The target is a predicted kinase from Acetobacteraceae: MSSLFSSNPKSLRIIGDVHGDWHAFKHAVHTNHFIIQLGDLVDYGAESGKVMALMLKVIEEKRGLFLIGNHDRKLGLVLKGHKPRIDNALNETIEQINSHHDKELPEKIIHALEQAPAWIVLKKLIFVHAGFHTRMLTEQPPLNPLAQINPLLSRALYGETSNKLYKSGYPVRKLKWVNHIPEGYTLYCGHDCRSTDGRPWVRKGYAGGTAIFMDTGASKGGHLSWVDITL

The starting binder is a nanobody (VHH): DVQLVESGGGLVQPGGSLRLSCAASGFFSLILEMGWFRQAPGKEREFIGSIWIGGGQKFYAVSEKGRFTISRDNSKNTLYLQMNSLRPEDTAVYYCAALVLTDLQWTGYWGQGTLVTVSS

Here is the predicted structure of the unmutated complex.
């Protein structure tokens, strides 16, 4: 029977960055909770193709969804024939996808990325890959997050950056956006790895809201993290 | 806030075809699922089929497989129902429905319906 008019799920499992860690992700999706994965399914790990295939299966079974992360979006652009800068991690991800036994996997990935929301607001919960802007409370996410980037989509994918650089050459990330989360709201995000022990990092902002950082370093020397909440 | 508007209903002879459209508009974070239902006079509303938007998975009531096809324009919030080999018992008001994530909740929305009459 169709569940088209089901009420909200009773519980959520919120999963941080995966980065190709298929074994950890396989364990994480073994749940009765409705899954909200916060983006960055791919890159760095050895099994990004399998991770994407598993996420697609979760979606097909109506057991979850994912937010688009910056690594996922870049993969989608390359698969659609755009020519962004390709680093070694993305190149390995493309090889993993092309060697996967499902030869339709690239097109399935494109379809899912074109439908993935850049942010979600549900009651006083906010889900986004990287960073918050108050306009996310009043504006719809783009229908297709692979379309031309704009400042609000950029905030969702990359957070806040500065003109200072890490030694790696990447912009130093700022967390001033946490201070704009309204009182009573809880935001779950990934992207910014603030812990490696599998415990999400929690920060309260000046406006009374709370951000929970779910990137705990999967495939980068840390762990894949999730939290379960009741709605 | 979310509005669903069906179109394409009308009078058709048995064996004929119709294509229904449903346009979704309004404010929301994400449409999760869209589907078609129908209600004949004096009967319960019955499920026809749906699309789970994120994966594109289609689901049909067993009795409707093969005659009715649901499709969606992935770049728009428009759902279609192609109905072939229509029979008098297909006479009903046809409703579009959507499961939508708004900033308040996941909730179902219904259109106003479009009447399909199959009669010689």
């Amino acid at each position: 029977m169709s569940s088209l008019f089901s009420s909200n799920p009773k519980s959520l499992r919120i999963i941080g960055d995966v980065h190709g860690d298929w074994h950890a992700f396989k364990h994480a999706v073994h749940t009765n909770h409705f899954i909200i994965q916060l983006g960055d399914l791919v890159d760095y790990g050895a099994e990004s193709g399998k991770v994407m295939a598993l996420m697609l299966k979760v979606i097909e079974e109506k057991r979850g969804l994912f937010l688009i992360g910056n690594h996922d979006r870049k993969l989608g652009l390359v698969l659609k024939g755009h020519k962004p800068r390709i680093d070694n991690a993305l190149n390995e991800t493309i090889e993993q996808i092309n060697s996967h036994h499902d030869k339709e996997l690239p097109e399935k990935i494109i379809h899912a990325l074109e439908q993935a929301p850049a942010w979600i607001v549900l009651k006083k919960l906010i889900f986004v890959h990287a960073g918050f802007h108050t306009r996310m409370l009043t504006e719809q996410p783009p229908l297709n997050p692979l379309a031309q980037i704009n400042p609000l989509l950029s905030r969702a994918l990359y957070g806040e950056t500065s003109n200072k650089l890490y030694k790696s050459g990447y912009p130093v990330r700022k967390l001033k956006w946490v201070n704009h989360i309204p009182e009573g709201y809880t935001l779950y995000c990934g992207h910014d790895c603030r812990s490696t022990d599998g415990r999400p990092w929690v920060r309260k902002g000046y406006a009374g809201g709370t951000a929970i950082f779910m990137d705990t370093g999967a495939s980068k020397g840390g762990h894949l993290s999730w939290v379960d909440i009741t709605l | 806030d979310v509005q669903l508007v069906e179109s394409g209903g009308g009078l058709v002879q048995p064996g004929g075809s119709l294509r229904l459209s449903c346009a979704a508009s309004g404010f929301f974070s994400l449409i999760l699922e869209m589907g078609w239902f129908r209600q004949a006079p004096g009967k319960e509303r019955e499920f026809i089929g749906s699309i789970w938007i994120g994966g594109g998975q289609k689901f049909y009531a067993v009795s409707e497989k093969g005659r009715f096809t649901i499709s969606r324009d992935n770049s728009k919030n428009t759902l279609y129902l192609q109905m072939n080999s229509l029979r008098p018992e297909d006479t009903a008001v046809y409703y579009c429905a959507a499961l939508v994530l708004t900033d308040l909740q996941w909730t179902g929305y219904w259109g106003q319906g479009t009447l399909v009459t199959v009669s010689s």

The site spans the target's N-terminal loop (S2, L4, F5, N8, P9), a patch around I59 and K62, the I120–L122 strand and its flanking loops, and the stretch from L137 to Q140. The binder meets it with all three CDRs and with framework residues F37, F47 and W110. Numbering is sequential along each chain and follows no antibody scheme.

All structures and binding outcomes here are computational estimates, and none has been measured. Each candidate is made from, and compared with, the template: the best design up to that point.

## Candidate 1: E33A

In CDR1, E33 lies against target L4 and forms a salt bridge with target K62. Mutation to alanine is predicted to weaken binding, and the template stands. The candidate cannot be placed reliably on the target, but a likely cost is the charge pair, which a methyl group cannot form.

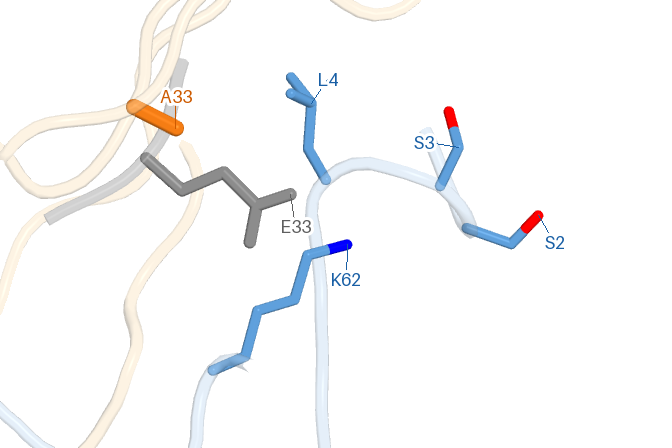
E33A is shown near target S2, S3, L4 and K62, with the old side chain gray, the new one orange and target residues blue. Dashes in these pictures mark polar contacts in a single prediction; the text follows the consensus of the predictions, so the two can differ.

## Candidate 2: F27G

The ring of F27, also in CDR1, rests on target T138. With glycine here, the candidate is a far poorer predicted binder and is set aside. No dependable model of the complex emerges. Glycine removes the contact surface and adds backbone freedom, either of which could unsettle the loop.

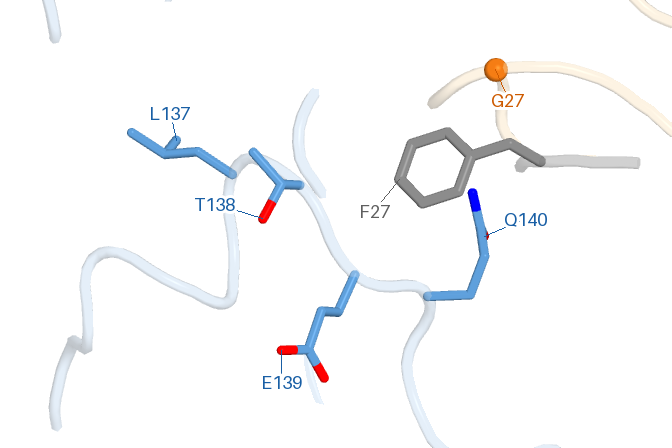
F27G is shown beside target L137, T138, E139 and Q140.

## Candidate 3: F27Y and G56L

F27Y adds a hydroxyl to the ring that meets target T138, while G56L enlarges a CDR2 residue that only grazes target H111. Predicted binding is essentially unchanged, so neither mutation is kept. Y27 lies against target Q140 and hydrogen-bonds to it through its own backbone, and L56 reaches target K108 and H111. Position 27 seems to accept another aromatic ring, although the two mutations could be offsetting each other.

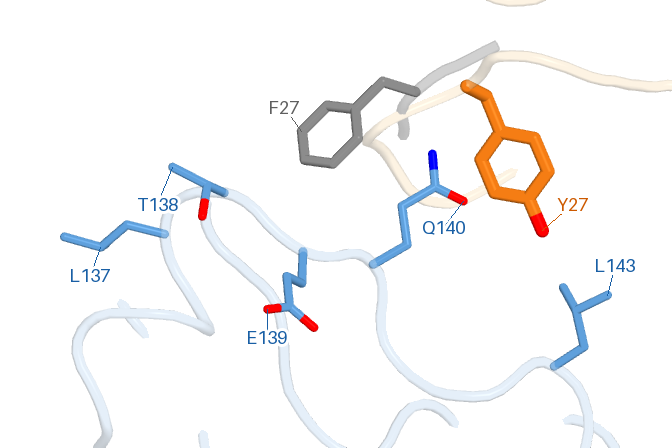
F27Y appears with target L137 to Q140 and L143.

## Candidate 4: W106M

W106 in CDR3 contacts target N8, P9 and F34, and its backbone hydrogen-bonds to N8. The methionine candidate underperforms in silico and is dropped. Its binding geometry is uncertain. Methionine is hydrophobic too, but a thin, flexible chain probably cannot cover these residues as a broad indole does.

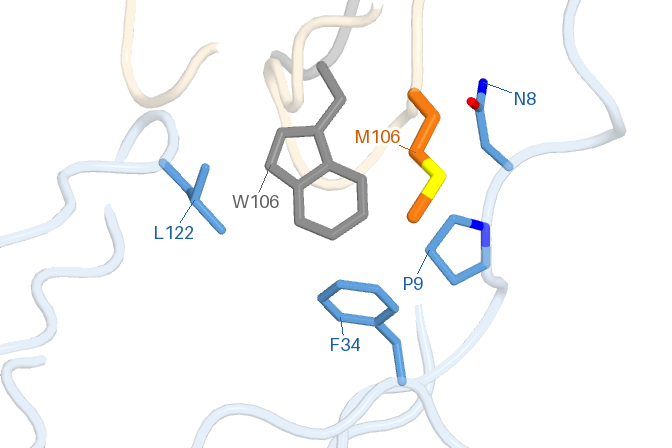
W106M is shown among target N8, P9, F34 and L122.

## Candidate 5: W52R and G54S

Both mutations fall in CDR2. W52 leans on target I59 and K62 and hydrogen-bonds to the I59 backbone, while G54 skims target I59, H111, A112 and Q115. Together they are predicted to diminish binding sharply, leaving the template as it is. There is no trustworthy structure to inspect. Arginine may be repelled by target K62, or serine may crowd the loop, and this candidate alone cannot separate the two.

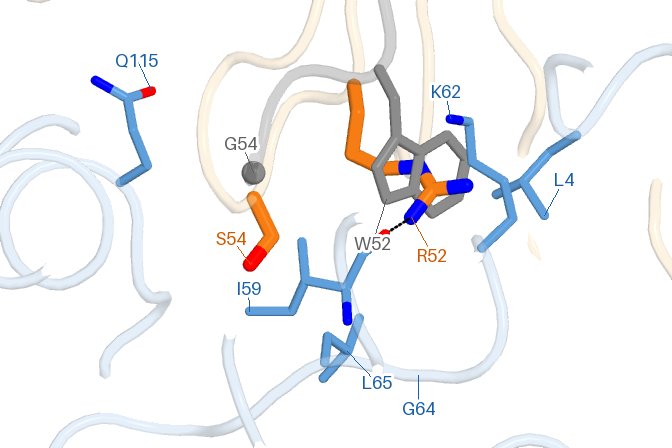
W52R and G54S appear with target L4, I59, K62, L65 and Q115.

## Candidate 6: L101I and T102I

In CDR3, L101 sits against target I120, and T102 makes faint contact with target V121 and L122. Two isoleucines here give a poorer predicted binder, which is not retained. Its contacts are unresolved. Branching closer to the backbone at 101 might spoil the fit, but losing the hydroxyl at 102 could matter as well.

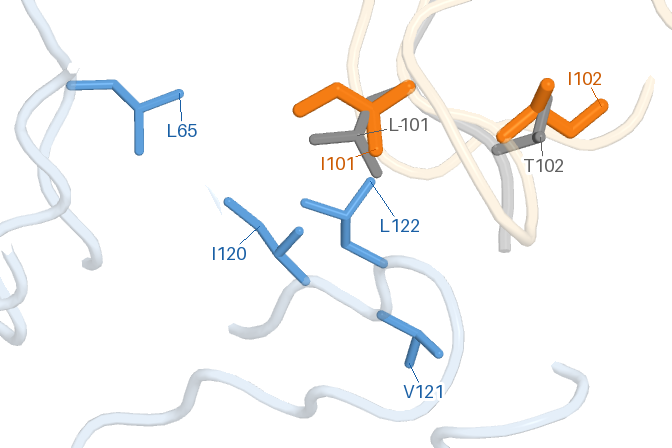
L101I and T102I are shown near target L65, I120, V121 and L122.

## Candidate 7: M34K and Q57N

M34 in CDR1 has marginal contact with target L4, as does Q57 in CDR2 with target E60. The double mutation is predicted to weaken binding and is discarded. No reliable pose explains the loss. The methionine at this position usually points into a nanobody's core, where lysine would bury a charge, though the shorter amide at 57 may also contribute.

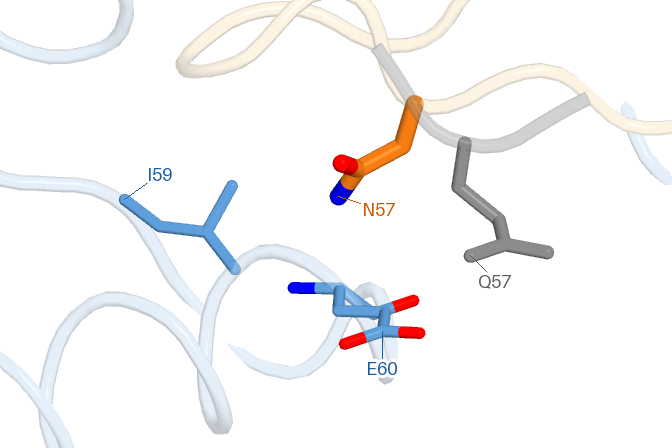
Q57N is shown next to target I59 and E60.

## Candidate 8: W52R

This time only W52 changes, the CDR2 residue that contacts target I59 and K62. The candidate underperforms badly in silico, and the template stays. Its placement is again doubtful, but W52R evidently suffices for a large loss without G54S. The indole probably suits this patch because it combines a flat nonpolar face with a hydrogen-bond donor, and brings no positive charge toward target K62.

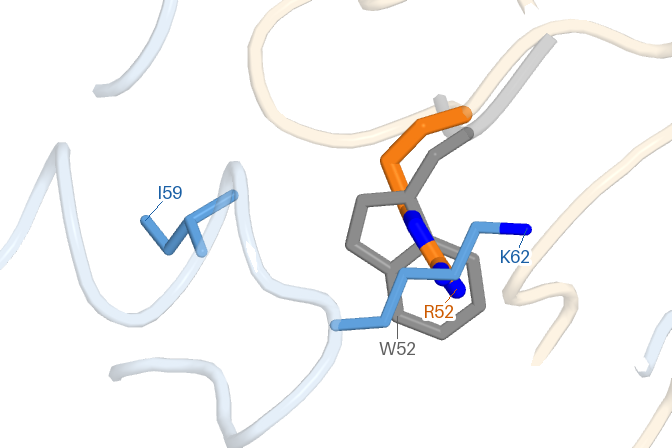
W52R, laid onto the template's pose, is shown with target I59 and K62.

## Candidate 9: D103F

D103 in CDR3 engages target K123 through a hydrogen bond between the two backbones. Phenylalanine is predicted to boost binding, and this candidate becomes the template. The backbone bond persists, and the new ring settles against target V121, L137 and T138. The gain likely comes from covering a largely nonpolar patch to which a carboxylate is ill suited.

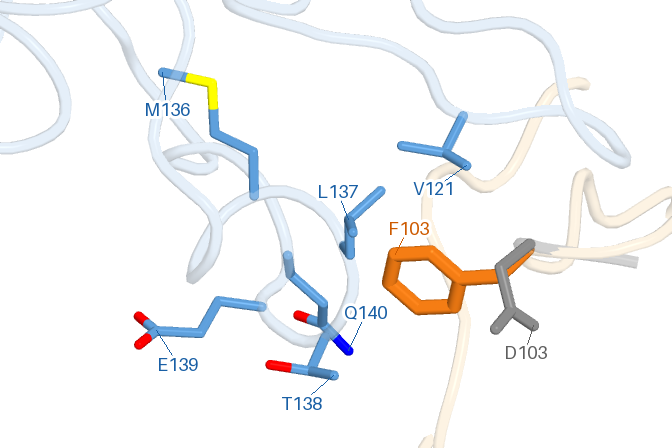
D103F appears with target V121 and M136 to Q140.

## Candidate 10: F28L and G55N

F28 in CDR1 rests against target Q140 and makes a backbone hydrogen bond to it. G55 in CDR2 brushes target H111, A112 and Q115. Mutating both is predicted to weaken binding greatly, so neither change carries forward. With no credible model of the complex, the cause stays open: leucine may fail to support CDR1 as the ring does, or asparagine may lack room beside the target helix.

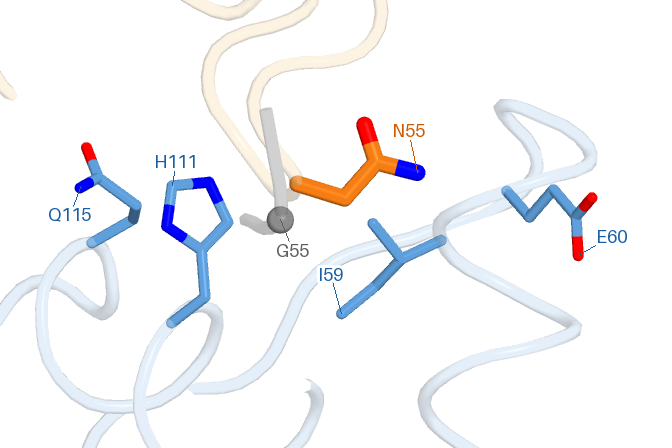
G55N is shown near target I59, E60, H111 and Q115.

## Candidate 11: L104N

L104 in CDR3 is only lightly in touch with target L122 and K123. The asparagine candidate outperforms the template in silico and replaces it, carrying D103F along. N104 has the same slight contacts, so these do not explain the gain. A polar side chain may simply be better suited to a position that buries little against the target.

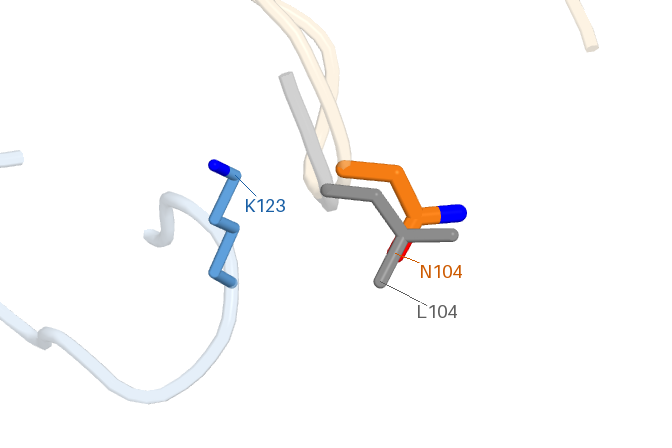
L104N is shown beside target K123.

## Candidate 12: G54P and F59L

In CDR2, G54 lies just within reach of target I59, H111, A112 and Q115, and binder F59 presses on target K62. The pair of mutations is predicted to strengthen binding greatly, and both join the template. P54 now meets target L65, and binder L59 meets target M1. Elsewhere, binder L30 gains contact with target I120, and binder Q57 hydrogen-bonds to the backbone of target E60. Proline may stiffen the loop in a favorable shape while adding nonpolar surface, but neither mutation is tested alone, so the credit belongs to the pair.

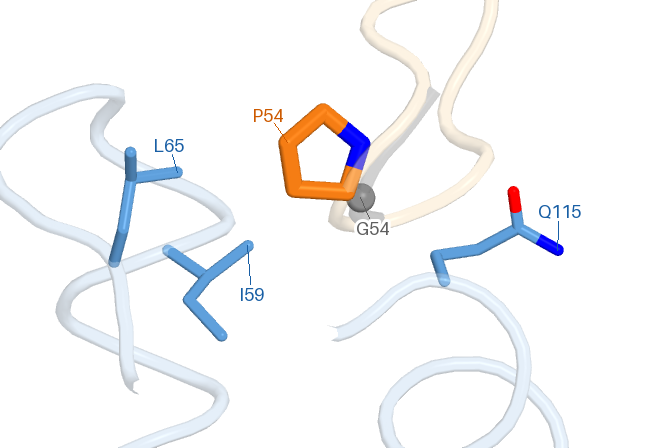
G54P appears with target I59, L65 and Q115.

## Candidate 13: W106R

Arginine replaces the CDR3 tryptophan that spans target N8, P9 and F34. The result is a much poorer predicted binder, and W106 stays. R106 keeps the backbone bond to N8 and the contacts with N8 and P9, but loses F34. Binder S29 and L30 also part from target I120, and binder I53 loses its backbone bond to target H111, although binder F28 gains contact with target Q140. Taken with W106M, this suggests that the position needs a broad aromatic surface, for which a long side chain is no substitute.

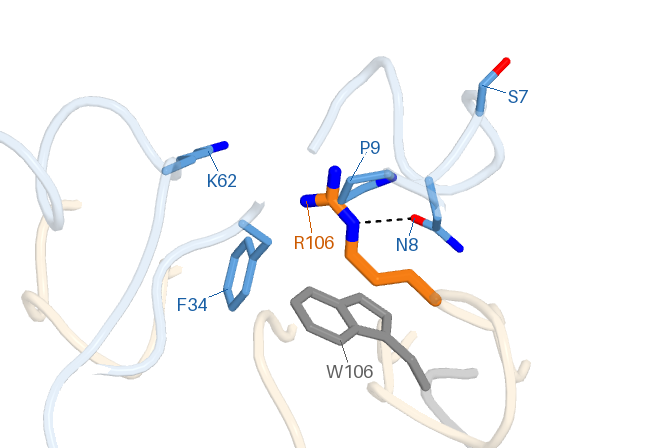
W106R is shown among target S7, N8, P9, F34 and K62.

## Candidate 14: S29D

S29 in CDR1 tucks against target I120 and hydrogen-bonds to the backbone of target V121. Aspartate is predicted to diminish binding severely and is not adopted. D29 makes only glancing contact with target V121 and P141. Binder F27 loses its packing against target E139 and Q140, and the bond from binder I53 to target H111 disappears. New contacts from binder G26, F47 and W106 to target Q140, M1 and L122, respectively, do not make up the difference. Aspartate lacks serine's hydroxyl donor, and its charge is probably costly to bury beside a hydrophobic strand.

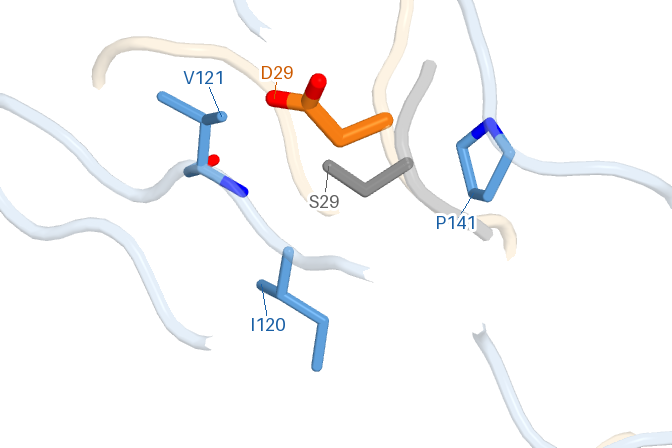
S29D is shown with target I120, V121 and P141.

## The resulting design

The best design overall is candidate 12, which carries G54P, F59L, D103F and L104N and is a far better predicted binder than the start.

Its sequence is: DVQLVESGGGLVQPGGSLRLSCAASGFFSLILEMGWFRQAPGKEREFIGSIWIPGGQKLYAVSEKGRFTISRDNSKNTLYLQMNSLRPEDTAVYYCAALVLTFNQWTGYWGQGTLVTVSS

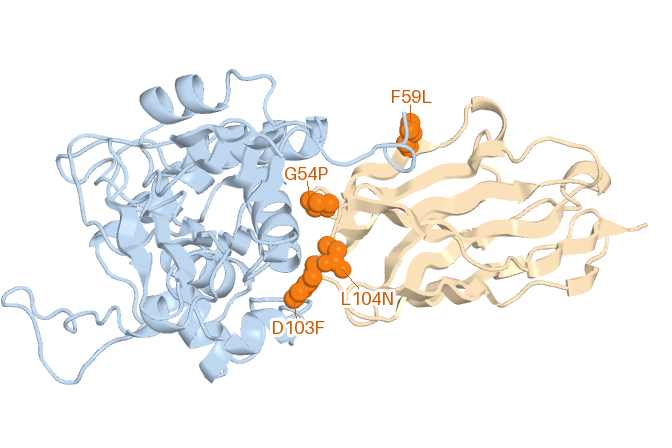
The whole final complex is shown with the target pale blue, the binder pale orange and the side chains that differ from the start as orange spheres.

The predictions favor aromatic side chains spread across the site: W52 at target I59 and K62, W106 at target N8, P9 and F34, F103 at target V121 and L137, and a ring at binder position 27 near target T138 to Q140. Binder F37 and L99 cover the hydrophobic L4–F5 segment of the target, while binder L30 and L101 meet target I120.

Among polar binder residues, they favor an acid at 33 to pair with target K62, a small hydroxyl at 29 for the target V121 backbone, and asparagine over leucine at 104. In CDR2, P54 and L59 are favored together.

The predictions argue against arginine in place of W52 or W106, a slimmer chain at 106, a carboxylate at 29, and stripping the side chains at 27 or 33. The pairs L101I with T102I, M34K with Q57N, and F28L with G55N are also disfavored, though the share of each mutation is unknown.